# Designing a minibinder for a methylated-DNA--protein-cysteine methyltransferase

The target is a methylated-DNA--protein-cysteine methyltransferase from Bacteroidales.

Target sequence: MKAFLQSPVGVIEIEETNGFISALRIVSEIVQTDETLVSVLDEAIRQLKEYFAGERKTFDLPLAQEGTSFQEKAWDYLNTIPYGETVSYKQEAISIGSPKGCRAVGSANGKNNIAIIVPCHRVVNEGGKLGGYAYGLEVKKKLLELESRQKKIF

Starting binder: QSDAEKILRLAARRIRRLARRLAAARAAYARTGDPDDKERIRSLLRRLRRTIKAFLEAERAAQ

All structures and binding outcomes here are computed, and none is an experimental measurement.

## R21F

What happens when binder Arg21, in the first helix, becomes phenylalanine?

Prediction: The calculation disfavors this mutant. Arg21 rests against Asp76 and Tyr77 on a target helix, and the ring keeps both contacts while adding Thr80. Losing a positive charge beside an aspartate may outweigh the extra packing.

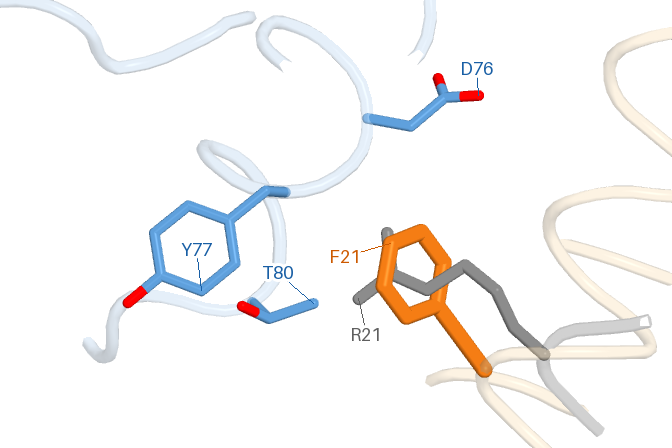
R21F beside target Asp76, Tyr77 and Thr80, with the old side chain gray, the new one orange and target residues blue. The close-ups each come from a single predicted structure, whose polar contacts are dashed; some don't hold up in repeat predictions, and the text doesn't count them.

## R9K

Can lysine replace arginine at position 9 of the first helix?

Prediction: The calculation is indifferent, so the starting design remains the current lead. Arg9 forms a salt bridge with Glu66 in a target loop, whereas lysine finds no lasting partner. That bridge seems dispensable, perhaps because binder Lys6 also pairs with Glu66.

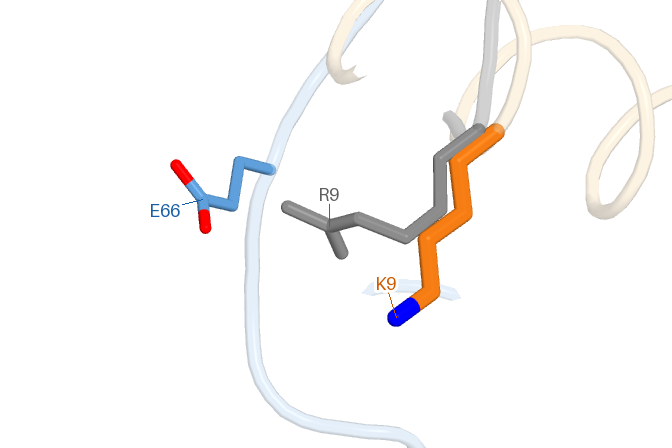
R9K near target Glu66.

## A54V

How does valine fare in place of Ala54, in the second helix?

Prediction: It is strongly disfavored. Alanine nestles against target Phe20 and Pro62, but the mutant cannot be placed on the target with confidence. Valine branches close to the backbone, which may be awkward in this spot.

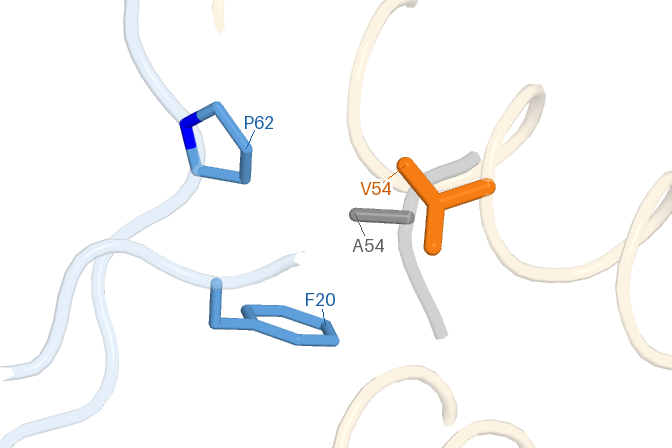
A54V with target Phe20 and Pro62.

## R46Y

What does tyrosine do at position 46 of the second helix?

Prediction: The calculation disfavors the swap. Binder Arg46 only grazes target Asp60, while tyrosine packs against it and forms a hydrogen bond. The added contacts do not explain the decline, though removing a positive charge near Asp60 might.

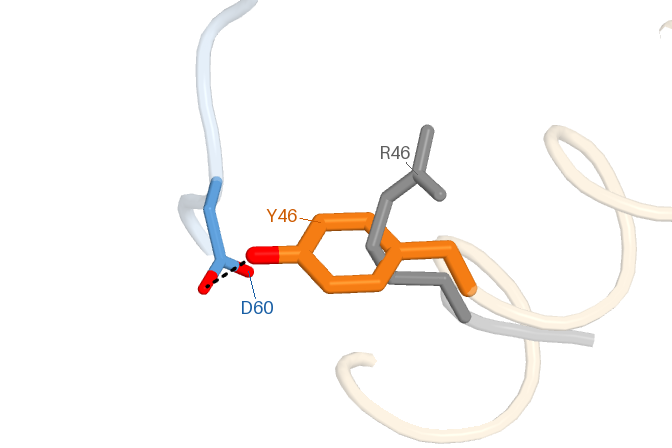
R46Y beside target Asp60.

## K6D

What if Lys6, early in the first helix, becomes aspartate?

Prediction: This mutant is heavily disfavored. Lysine lies against target Glu66 and forms a salt bridge with it, while aspartate holds no stable contact. The reversed charge probably turns attraction into repulsion.

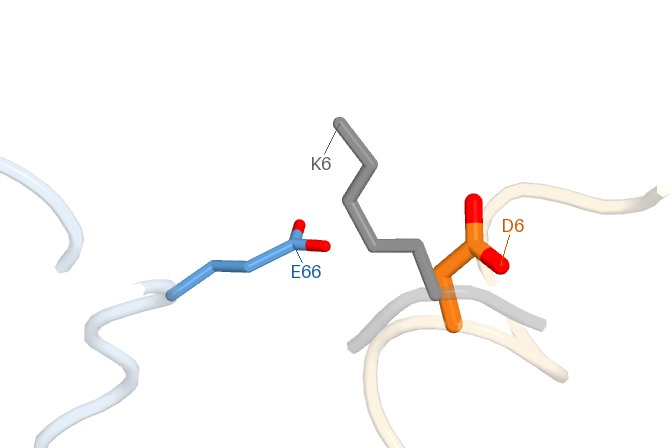
K6D near target Glu66.

## R9P/R13F

How do proline at 9 and phenylalanine at 13 fare together in the first helix?

Prediction: The calculation strongly disfavors the pair. The arginines bridge to target Glu66 and Glu72, respectively, and the mutant has no reliable bound position. Proline can also disrupt a helix, but this mutant cannot separate the two swaps.

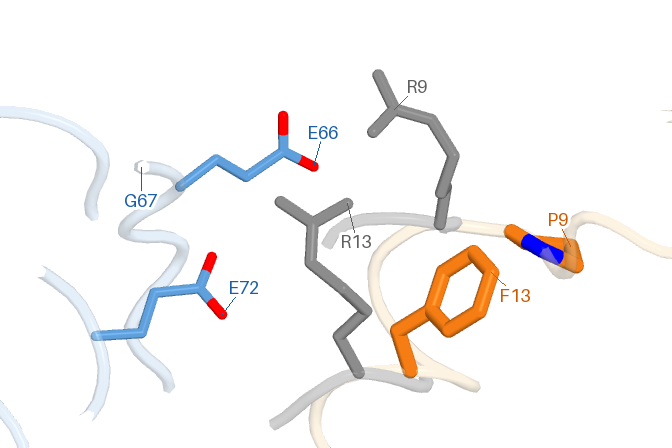
R9P/R13F with target Glu66, Gly67 and Glu72.

## A11M

What follows from exchanging first-helix Ala11 for methionine?

Prediction: The swap is sharply disfavored. Alanine sits against Phe20 on a target strand, and with methionine the binder's placement becomes uncertain. The helix may approach too closely here to admit a long side chain.

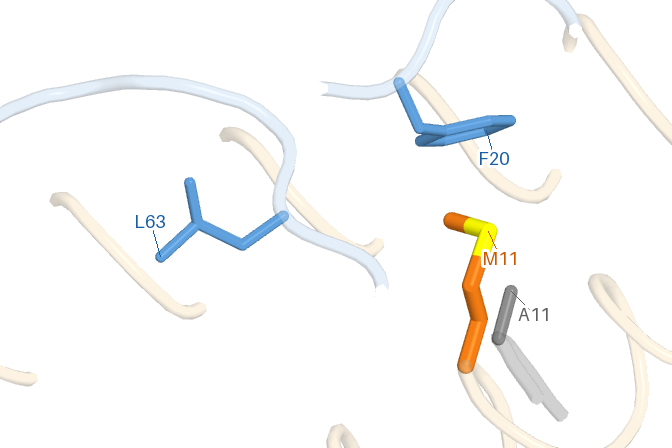
A11M with target Phe20 and Leu63.

## A54Y

How does tyrosine compare with alanine at binder position 54?

Prediction: It is neither favored nor disfavored, and the current lead stays. Tyrosine keeps target Phe20 and Pro62, adds Leu61, and hydrogen-bonds to Asp60 and its backbone. Meanwhile, binder Arg50 loses its packing on Leu61 and Pro62, so gains and losses may cancel. Size alone evidently cannot explain the valine result.

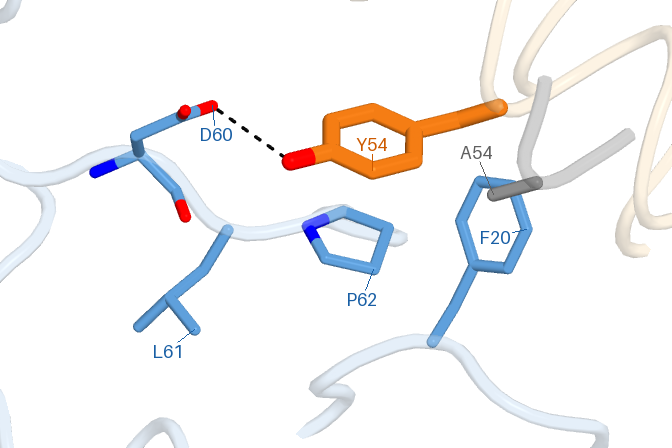
A54Y with target Phe20, Asp60, Leu61 and Pro62.

## R13I/A54S

What about isoleucine at 13 and serine at 54, one swap in each helix?

Prediction: The combination is strongly disfavored. It removes the charge that pairs with target Glu72 and puts a polar group where alanine meets target Phe20 and Pro62. No convincing complex emerges, and either swap could be responsible.

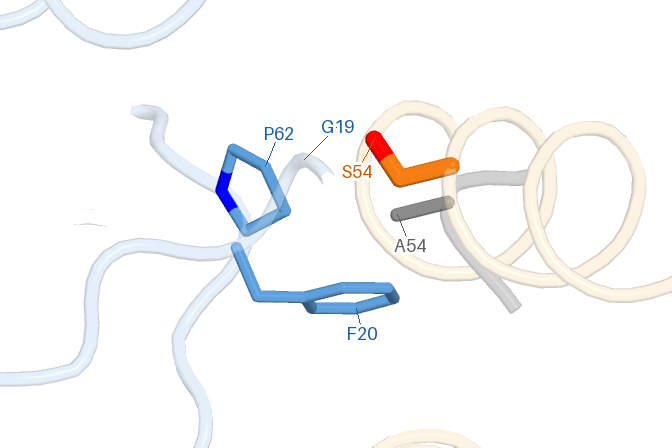
The A54S swap with target Gly19, Phe20 and Pro62.

## R13F

What does phenylalanine at binder position 13 do by itself?

Prediction: The calculation heavily disfavors it. A neutral ring cannot replace the salt bridge to target Glu72, and the binding arrangement is again uncertain. This swap is enough for a large loss without the proline at 9, suggesting that Arg13 is an anchor.

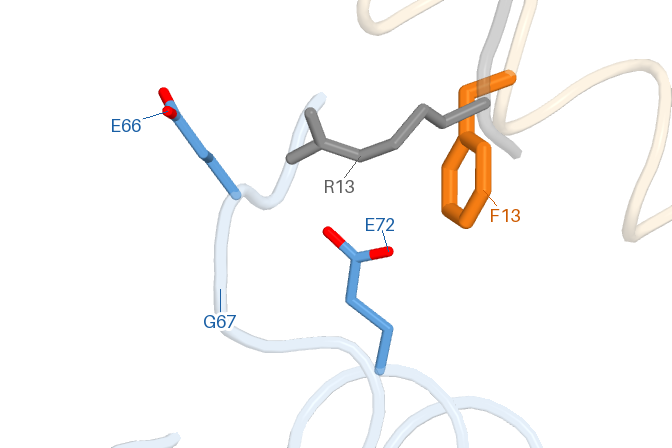
R13F with target Glu66, Gly67 and Glu72.

## D3T/K6R

How do threonine at 3 and arginine at 6 affect the start of the first helix?

Prediction: The pair is favored and becomes the current lead. Binder Asp3 brushes target Asn18, and threonine lightly touches Thr17 as well. Arg6 keeps the salt bridge to target Glu66, though without lysine's packing. These small changes do not explain the gain or show which swap supplies it.

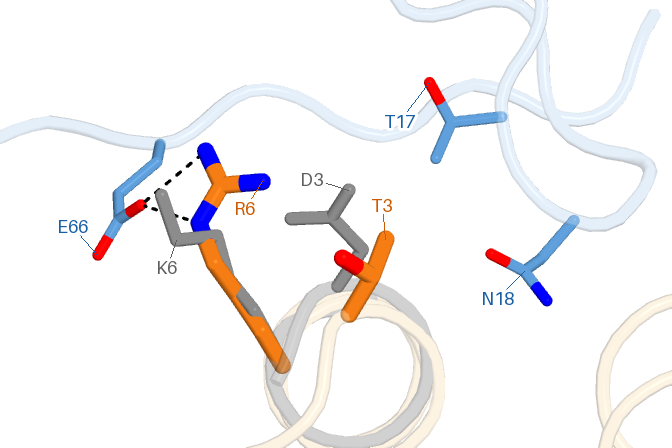
D3T/K6R with target Thr17, Asn18 and Glu66.

## I7Y/R40H

What results from tyrosine at 7 in the first helix and histidine at 40 in the second?

Prediction: This mutant is strongly disfavored. Binder Ile7 packs against target Thr17, Asn18 and Phe20, while tyrosine trades Asn18 for Ser22 and Ala64. Histidine loses Arg40's faint contact with target Thr80. The ring may fit poorly at 7, but neither swap is tested alone.

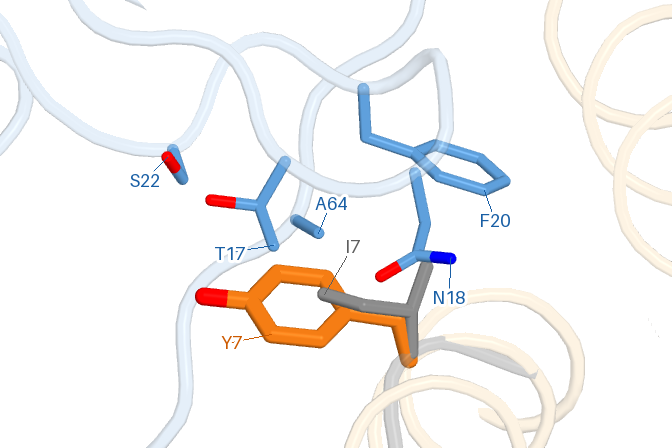
The I7Y swap with target Thr17, Asn18, Phe20, Ser22 and Ala64.

## R47Y

What changes when second-helix Arg47 becomes tyrosine?

Prediction: The calculation has no real preference, and the swap is not kept. Both side chains lie against target Asn79, but only arginine hydrogen-bonds to its backbone. That bond appears to be expendable.

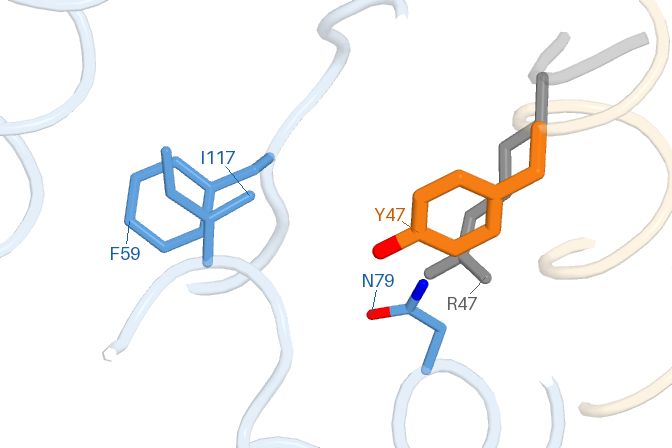
R47Y with target Phe59, Asn79 and Ile117.

## R21K/A54W

How does the binder respond to lysine at 21 with tryptophan at 54?

Prediction: The pair is sharply disfavored. In the current lead, Arg21 only skims target Asp76 and Thr80, while Ala54 packs against target Phe20 and Pro62. The mutant yields no dependable complex. Lysine preserves the charge, so tryptophan's bulk is a plausible but unproven cause.

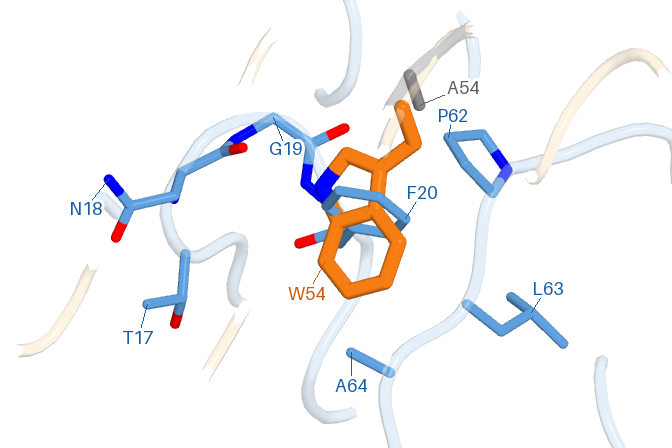
A54W laid onto the earlier design's pose, with target residues including Phe20 and Pro62.

## R14S

What happens if Arg14, midway along the first helix, shrinks to serine?

Prediction: The calculation favors this mutant, making it the current lead. Arginine packs against target Leu63 and forms a salt bridge with Asp76, whereas serine just grazes Leu63. The lost contacts do not explain the gain, although a smaller, neutral residue might ease crowding among the binder's arginines.

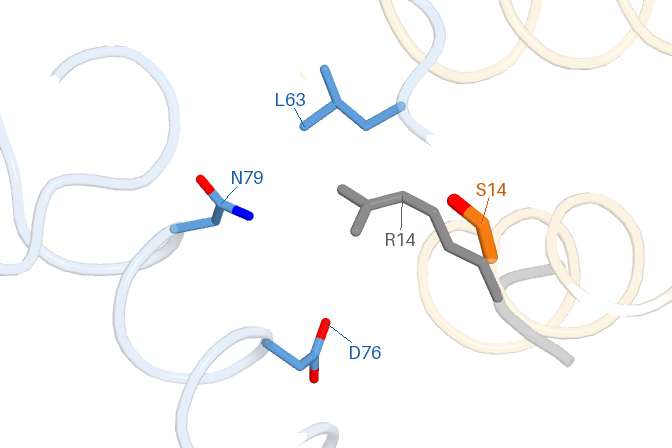
R14S with target Leu63, Asp76 and Asn79.

## R50V

How does valine fare in place of second-helix Arg50?

Prediction: Valine is favored, and the mutant takes over as the current lead. The arginine contacts target Asp60 and bridges to target Glu43, but also sits near the like charge of target Arg46. Valine instead packs against Leu61 and Pro62 in a target loop. The gain plausibly comes from a better hydrophobic fit and less repulsion.

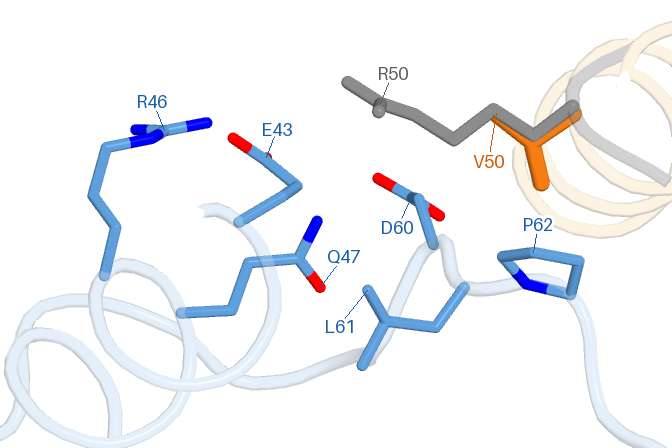
R50V with target Glu43, Arg46, Asp60, Leu61 and Pro62.

## R13P/R17H

What do proline at 13 and histidine at 17 do to the first helix?

Prediction: The calculation strongly disfavors them. Both arginines form salt bridges with target Glu72, and both bridges vanish. His17 still rests on target Asp76, but Pro13 makes no sustained contact, and binder Arg21 loses its bridge to Asp76. Lost charge pairing and helix distortion could both contribute.

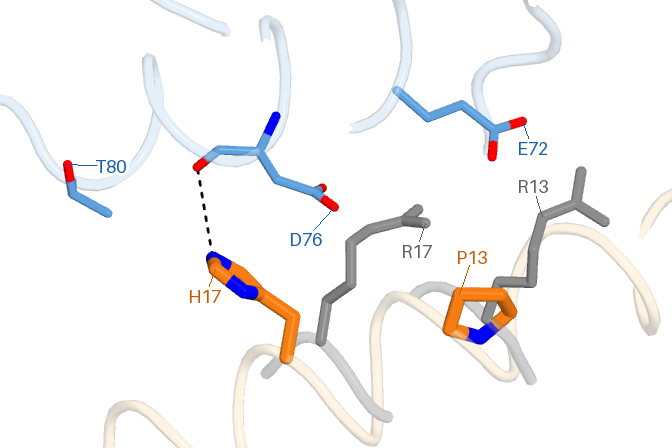
R13P/R17H with target Glu72, Asp76 and Thr80.

## I7M/A11G

Where do methionine at 7 and glycine at 11 leave the first helix?

Prediction: The mutant is about level with the current lead, which is retained. Methionine preserves isoleucine's contacts with target Thr17, Asn18 and Phe20, while glycine touches Phe20 more lightly than alanine does. Together, a flexible hydrophobic chain at 7 and a tiny residue at 11 seem acceptable.

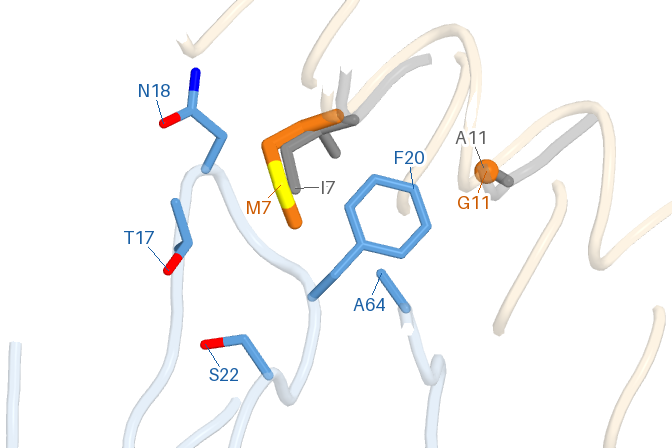
I7M/A11G with target Thr17, Asn18, Phe20, Ser22 and Ala64.

## R40I

What is the effect of isoleucine at position 40 of the second helix?

Prediction: The calculation sees little difference, and the swap is not carried forward. Neither arginine nor isoleucine holds a lasting contact with the target, which probably explains the tie.

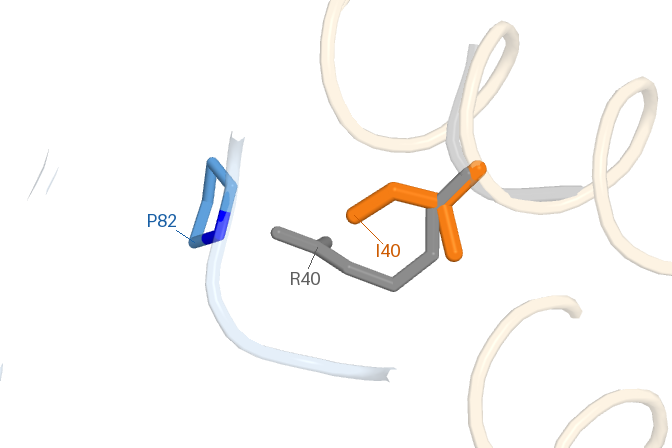
R40I with target Pro82.

## The final design

The best design combines D3T/K6R/R14S/R50V. The calculation strongly favors it over the starting binder and models its interface with confidence.

Final binder: QSTAERILRLAARSIRRLARRLAAARAAYARTGDPDDKERIRSLLRRLRVTIKAFLEAERAAQ

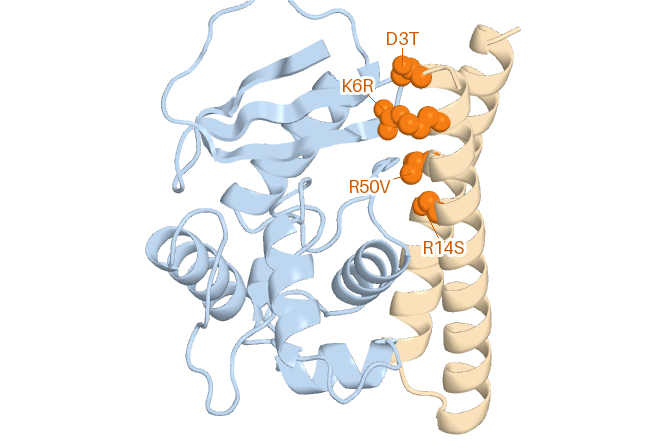
The final complex, with the target pale blue, the binder pale orange and side chains that differ from the start as orange spheres.

## What this target wants from a binder

The predictions favor positive charges facing the target's acidic residues. Binder Arg6 pairs with Glu66, Arg13 and Arg17 with Glu72, Arg21 with Asp76, and Arg46 with Asp60. Single swaps support the charge most strongly at 6 and 13, and also at 21 and 46. Yet arginine is not needed everywhere: serine is favored at 14, and lysine at 9, isoleucine at 40 and tyrosine at 47 make little difference.

The predictions also favor closely fitted nonpolar side chains. Binder Ile7, Ala11 and Ala54 gather around target Phe20, Val50 covers target Leu61 and Pro62, and Leu10, never varied, lies along target Ala64 to Glu66. Position 11 appears to need a small residue, while 54 accepts alanine or tyrosine.

The swaps to avoid, by these calculations, are aspartate at 6, methionine at 11, valine at 54, and the aromatic replacements tried at 13, 21 and 46. Proline in the first helix and tryptophan at 54 also deserve caution, though they appear only in double mutants. Extra contacts alone are a poor guide to predicted binding, which seems to depend more on matching charge and shape.